# Redesigning a Minibinder Against a Bifidobacterium Immunity Protein

The target was an Immunity protein 35 domain-containing protein from Bifidobacterium. Immunity proteins typically protect bacteria from toxins made by their own kind.

Target sequence: MDIHEAIKLAEQVYPNMGVFGAAQNDVAWIFGLDFKTAENHPSEVGLPQIAVDKQDGSIHQLTPGTDAFWHYMTPDTEEVPLSSL

The site combined strand residues (F20 to A23, G32, D34, Q49), two helix residues (F69, W70) and loops around H41 to L47, P64 and M73 to E79. Much of it was greasy, with acidic residues such as D34, E44, E78 and E79 among the nonpolar ones.

The binder was a 93-residue minibinder that met this site mainly through its four strands.

Starting design: SLRYRAVSFIKLLSEEPDGIYFYGLMLPIEEGDRLFFVEANYRVRGDEIELLAVAVYAKDPSDLTEEVVEELIREAVRINSEAIRRALRELRQ

A model of the two together, with the target as the first chain:
Amino acid sequence: MDIHEAIKLAEQVYPNMGVFGAAQNDVAWIFGLDFKTAENHPSEVGLPQIAVDKQDGSIHQLTPGTDAFWHYMTPDTEEVPLSSL
Amino acid sequence: SLRYRAVSFIKLLSEEPDGIYFYGLMLPIEEGDRLFFVEANYRVRGDEIELLAVAVYAKDPSDLTEEVVEELIREAVRINSEAIRRALRELRQ
Repeated sequence: MDIHEAIKLAEQVYPNMGVFGAAQNDVAWIFGLDFKTAENHPSEVGLPQIAVDKQDGSIHQLTPGTDAFWHYMTPDTEEVPLSSL
Repeated sequence: SLRYRAVSFIKLLSEEPDGIYFYGLMLPIEEGDRLFFVEANYRVRGDEIELLAVAVYAKDPSDLTEEVVEELIREAVRINSEAIRRALRELRQ
């Protein structure tokens, strides 16, 4: 699936959030998310990140330190400039 | 040393009376089998970028020696600070 399809899937699952950053590798699209209308940002370190599996379109929450995080956040991950979309 | 290509993002979190707050992350890529991840919060006041909080993760936690953690934090701050300054210049234009 291409990145536009992946963003649409992510927005369907997280309708109150928007993509602020994107990256990709061989297995997934990686998106950083933030609340669209939130006026209160968390004071704690961390914003939500997800992977959209390129093979089956499944969506995985990327909590640092978990198996899913290390499975999808591979060393060959490259930034996708949002301006290029 | 961890002198590898890294993916980084930053996000403006909020503008407050006491400063402008940013989130930043870095995925350092090291040769060999070691994988790390760094994320941090920053506050900008004038020209000063202050590190407020940081979290460092490794695929193998035993790779998080004191020296490695210090190097990862230093590199994350360097890369995120460069991106934050670039973002602020664009906002001021």

All structures and binding outcomes here were computed, not measured, and may be mistaken. Each round was compared with the running best, which at first was the starting design.

## Round 1: Y23F

Y23F fell in the binder's second strand. The variant's predicted binding to the target roughly paralleled the running best, so the starting design stayed in place. Y23 had lain against the target's F20, G46 and L47, and F23 covered the same three. The two side chains differ only by a hydroxyl, so the ring probably did most of the work.

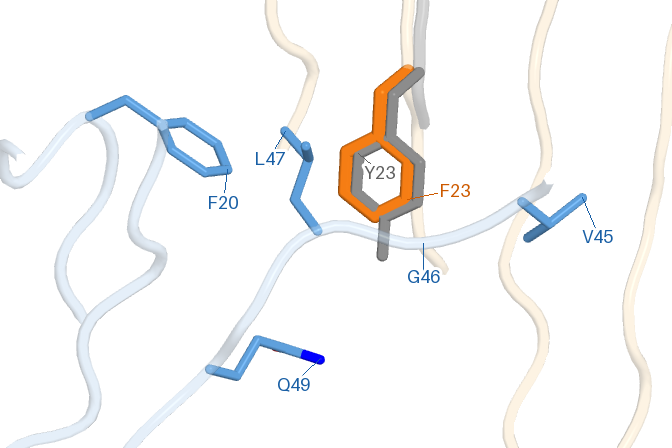
Close-up of Y23F beside the target's F20, V45, G46, L47 and Q49, with the old side chain gray, the new one orange and the target's residues blue. Dashes in these pictures mark polar contacts in a single prediction; the text goes by what most predictions agree on, which may be fewer bonds.

## Round 2: K59A

K59A changed a loop residue. Following K59A, the modelled binder–target complex showed impaired binding, and the mutation was dropped. K59 had rested on the target's W70. A59 still met that ring, but alanine is much smaller than lysine and presumably covered less of it.

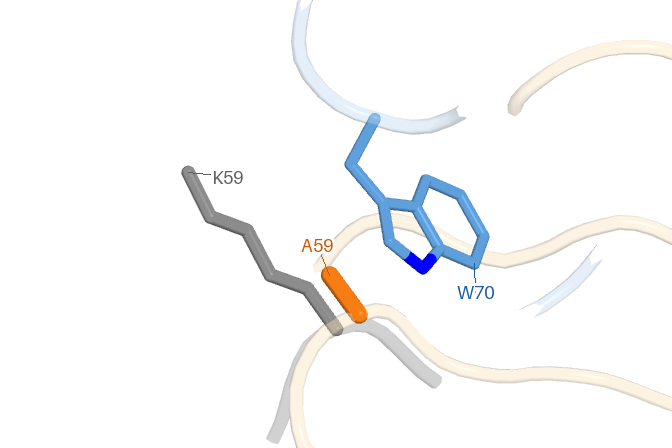
Close-up of K59A at the target's W70.

## Round 3: F9M + E67R

This round paired F9M, in the first strand, with E67R, in the first helix. Probably, F9M + E67R left the binder holding the target more tightly, and the pair became the running best. F9 had touched the target's G21, A22 and E79; M9 sat against F20, G21 and A22. Methionine's flexible, nonpolar chain may suit that surface. Residue 67 had no steady target contact before or after, yet its charge was reversed, so the gain cannot be assigned to either mutation alone.

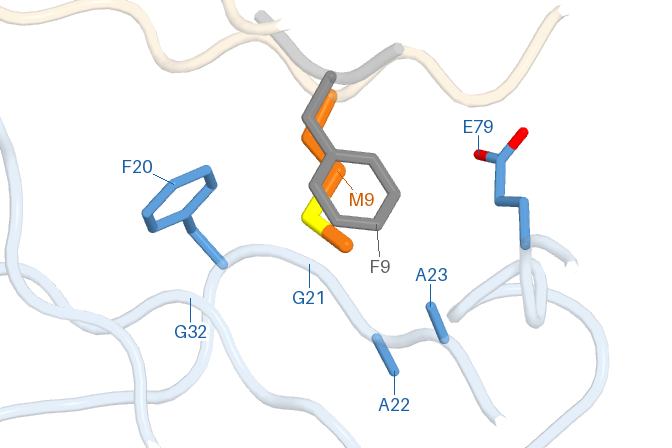
Close-up of F9M near the target's F20, G21, A22, A23, G32 and E79.

## Round 4: A55S

A55S was a small change in the fourth strand. Model output for A55S: essentially unaltered binding to the target, so the running best stood. Both A55 and S55 only grazed the target's V45. Elsewhere, the binder's Y23 gained a hydrogen bond to Q49 while its F37 lost contact with that residue. Serine is barely larger than alanine, which may be why so little changed.

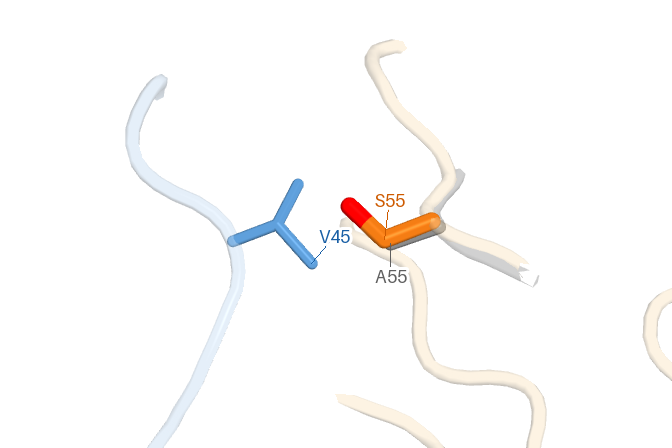
Close-up of A55S beside the target's V45.

## Round 5: E39Y

E39Y put an aromatic residue in the third strand. The E39Y variant was predicted to bind far less strongly than the running best, and it was not kept. The binder's E39 had lain along the target's V45. Y39 could not be placed reliably, so its contacts explain nothing; lost charge and added bulk are both possible causes.

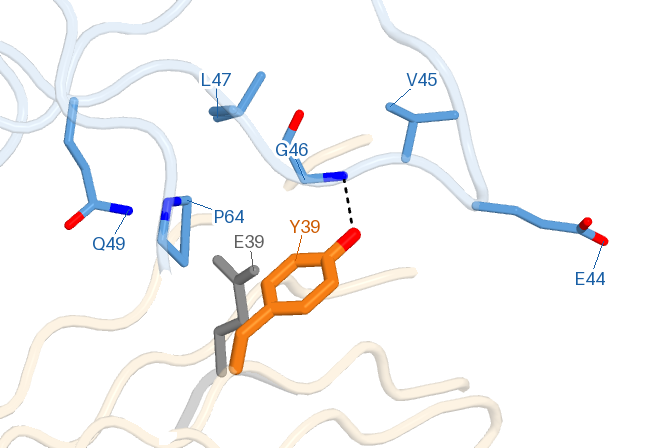
Close-up of E39Y in the region of the target's E44, V45, G46, L47, Q49 and P64.

## Round 6: K11Y + D33I

K11Y, in the first strand, came with D33I, in a loop. The double variant's predicted binding fell far below the running best, which remained unchanged. K11 had packed against the target's F20, D34 and L47, whereas Y11 only skimmed F20 and E79. D33 had lightly met P75; I33 met nothing steadily. The whole binder shifted, and its R5 lost a hydrogen bond to the backbone of T77. Tyrosine has no positive charge to offer D34, a likely part of the loss, but the two mutations were not separated.

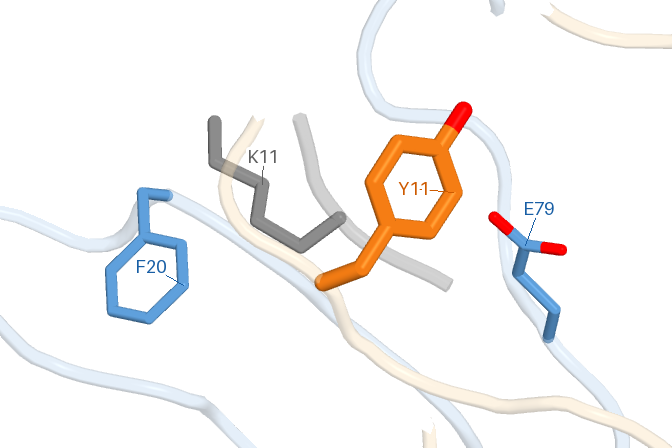
Close-up of K11Y near the target's F20 and E79, with the old binder laid onto the new pose.

## Round 7: K11E + E39I

Here K11E and E39I changed the first and third strands together. Following K11E + E39I, the computed complex showed severely impaired binding, and neither mutation was retained. K11 had sat by the target's F20, D34 and L47, and the binder's E39 by V45. Neither replacement had a trustworthy position. Glutamate at 11 would probably be repelled by D34, though E39I may have contributed too.

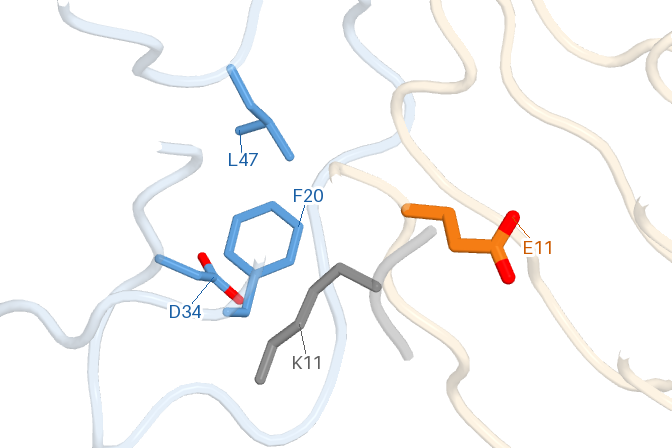
Close-up of K11E near the target's F20, D34 and L47.

## Round 8: L13A + I29L

L13A shortened a first-strand residue, and I29L altered the second strand. Probably, L13A + I29L left the binder gripping the target less tightly, so the running best held. L13 had packed on the target's H41 and L47; A13 just grazed H41. Residue 29 moved its contact from P75 to T77. Alanine was likely too small to fill leucine's place, but I29L could share the blame.

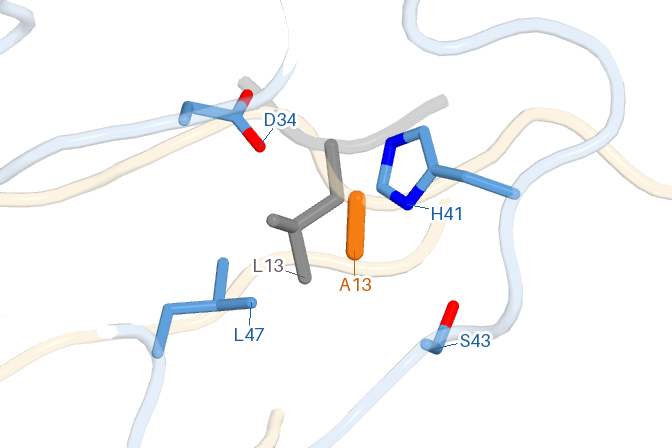
Close-up of L13A near the target's D34, H41, S43 and L47.

## Round 9: K59E

K59E returned to the loop position of round 2, this time reversing its charge. Model output for K59E: strongly impaired binding to the target, and the mutation was discarded. K59 had lain on the target's W70, while E59 had no dependable placement. A positive charge suits the face of an aromatic ring better than a negative one, which may explain the loss.

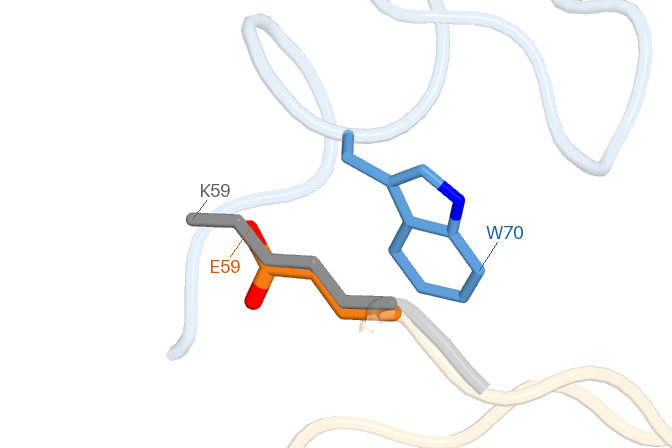
Close-up of K59E at the target's W70.

## Round 10: F37Y + N41K

F37Y and N41K both fell in the third strand. The double variant was predicted to bind less strongly than the running best, which was kept. Y37 stayed on the target's P64, F69 and M73 and exchanged packing on Q49 for a hydrogen bond to it. N41 had hydrogen-bonded to E44's backbone and touched V45; K41 lay on E44 instead. Losing that bond may have hurt, but F37Y was a second possible cause.

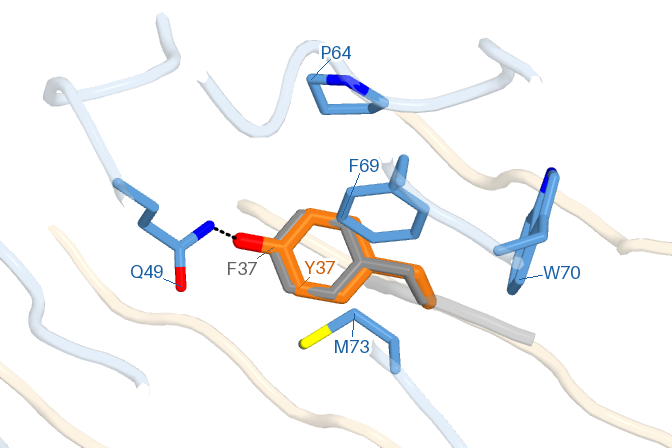
Close-up of F37Y among the target's Q49, P64, F69, W70 and M73.

## Round 11: V7S + L25F

V7S changed the first strand and L25F the second. The pair's predicted binding underperformed the running best, so both were left behind. V7 had packed on the target's T77 and E78; S7 instead hydrogen-bonded to T77's backbone. Residue 25 merely grazed Q49 either way. The binder's M9 also lost G21 and A22. Serine offers less nonpolar surface than valine, a plausible but unisolated reason.

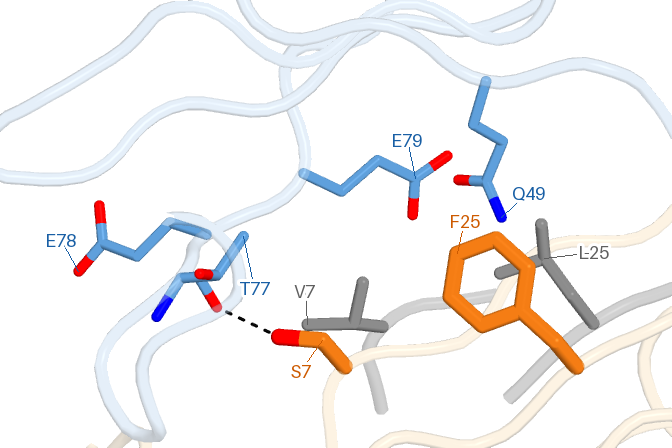
Close-up of V7S and L25F near the target's Q49, T77, E78 and E79.

## Round 12: A55R

A55R revisited the fourth-strand position of round 4. Following A55R, the modelled complex showed improved binding, and the variant became the running best. A55 had only brushed the target's V45, but R55 packed on it, and the binder's Y23 now reached V45 too. Arginine's long chain probably supplied cover that alanine and serine could not.

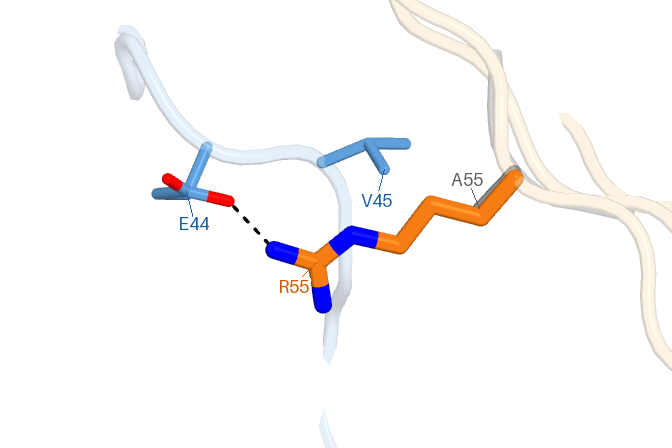
Close-up of A55R beside the target's E44 and V45.

## Round 13: F37L

F37L replaced a third-strand aromatic. Probably, F37L left the binder holding the target much less tightly, and F37 was retained. F37 had packed on the target's P64, F69 and M73; L37 kept only the first two. The binder's Y57 also lost W70. Leucine is nonpolar but has no aromatic ring, which likely mattered here.

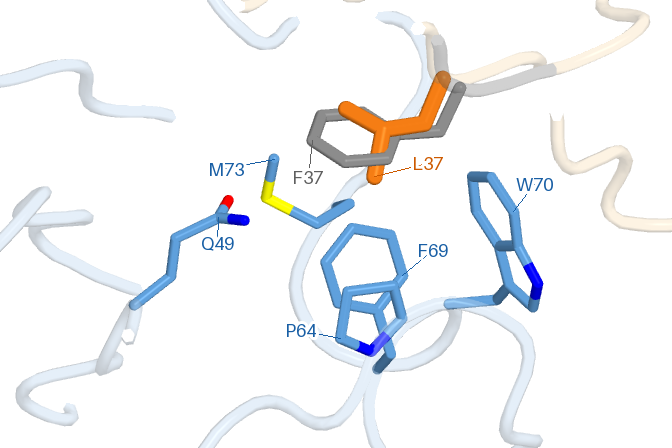
Close-up of F37L among the target's Q49, P64, F69, W70 and M73.

## Round 14: F37Y

F37Y was now tried alone. Model output for F37Y: strongly impaired binding to the target, and the running best stayed. Y37 gained a hydrogen bond to the target's Q49 and kept P64 and F69, but lost M73. Nearby, the binder's Y23 lost V45 and its I29 lost P75. A polar hydroxyl probably fits poorly in such a greasy setting, even with a hydrogen bond.

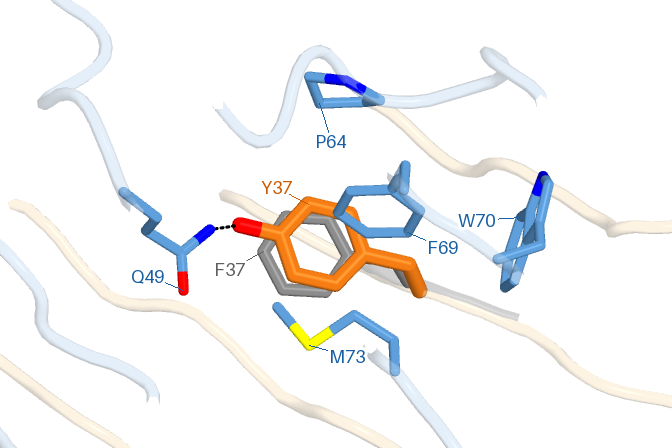
Close-up of F37Y among the target's Q49, P64, F69, W70 and M73, with R55 present in the binder.

## Round 15: E16W + F36Y

E16W, in the first strand, joined F36Y, in the third. The double variant was predicted to bind less strongly than the running best and went no further. E16 had packed on the target's H41; W16 turned to the target's E39. Residue 36 only grazed W70 in both versions. Losing a negative charge beside histidine may have cost something, but the mutations were not tested apart.

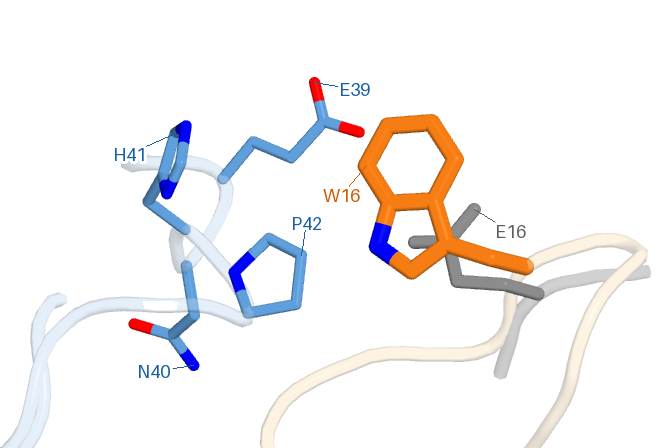
Close-up of E16W near the target's E39, N40, H41 and P42.

## Round 16: F37Y + R55A

This round combined F37Y with R55A, which undid round 12's mutation. The pair's predicted binding was far below the running best, so F37 and R55 both stayed. Y37 again bonded to the target's Q49 and lost M73. A55 had no steady contact, and both R55's and Y23's packing on V45 disappeared. Alanine is probably too short to cover V45, though the damage cannot be divided between the mutations.

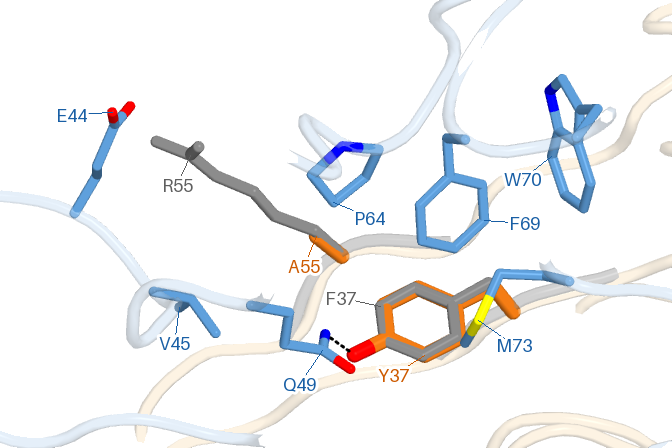
Close-up of F37Y and R55A near the target's E44, V45, Q49, P64, F69, W70 and M73.

## Round 17: M9I + E16F

M9I and E16F both altered the first strand. Following M9I + E16F, the computed complex showed severely impaired binding, and the running best survived. M9 had covered the target's F20, G21 and A22; I9 missed A22. F16 kept H41 and added N40. Isoleucine is shorter and branched, so it may fit less well, but E16F also removed a charge.

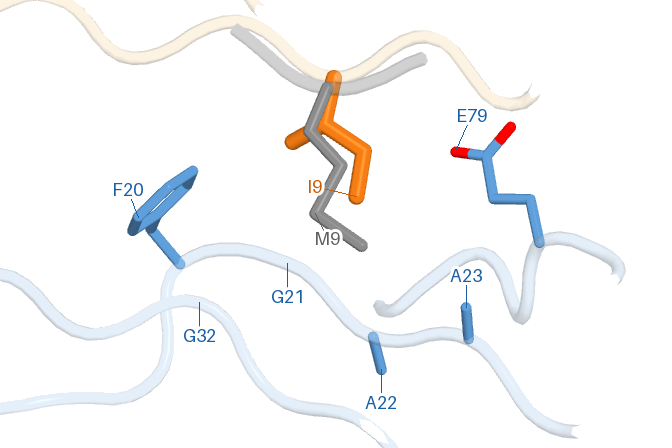
Close-up of M9I near the target's F20, G21, A22, A23, G32 and E79.

## Round 18: V7Y + N41M

V7Y enlarged a first-strand residue while N41M changed the third strand. Probably, V7Y + N41M left the binder holding the target far less tightly, and it was rejected. V7 had packed on the target's T77, E78 and E79; Y7 met A23, T77 and E79. Residue 41 stayed on V45. The binder's R5 lost its hydrogen bonds to the backbones of P75 and T77, perhaps because tyrosine's bulk disturbed the area.

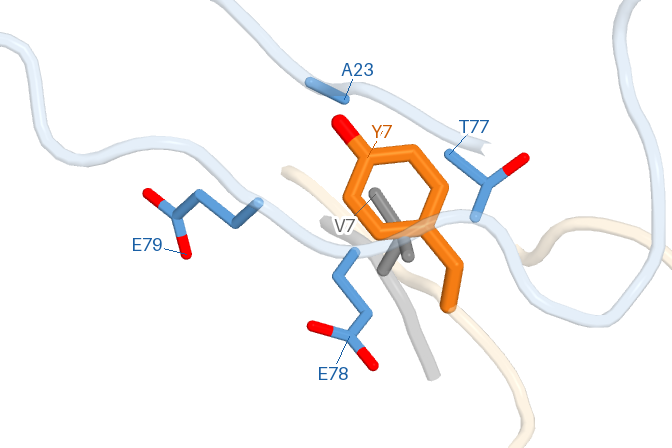
Close-up of V7Y near the target's A23, T77, E78 and E79.

## The final design

The overall best was the round 12 design, carrying F9M, E67R and A55R. Its binding was predicted to be far better than the starting design's.

Final sequence: SLRYRAVSMIKLLSEEPDGIYFYGLMLPIEEGDRLFFVEANYRVRGDEIELLAVRVYAKDPSDLTERVVEELIREAVRINSEAIRRALRELRQ

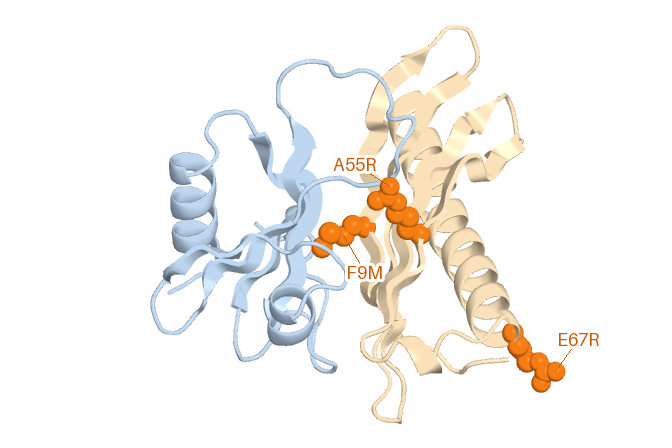
The whole final complex, with the target pale blue, the binder pale orange and the side chains that differ from the start shown as orange spheres.

## What this target wants from a binder

The clearest lesson concerns binder position 37. The predictions favor phenylalanine against the target's P64, F69 and M73; leucine and tyrosine each did far worse alone. Position 59 favors lysine over W70, with alanine worse and glutamate worse still. Position 55 favors a long arginine over V45, since alanine and serine barely reached it. Position 23 needs an aromatic ring, but tyrosine and phenylalanine scored alike.

Other lessons are less certain because mutations came together. The predictions favor a positive lysine at 11, near D34, and a mid-sized nonpolar valine at 7, near T77. They also favor methionine at 9 against F20, G21 and A22, and leucine at 13 near L47. Keeping glutamate at 16 and asparagine at 41 looks prudent, as does glutamate at 39, where tyrosine alone did far worse.

What to avoid, on these predictions, is a polar group added to the greasy patch around F69, a negative charge facing W70 or D34, and small side chains where broad cover is needed. A new hydrogen bond did not make up for a poorer fit at position 37.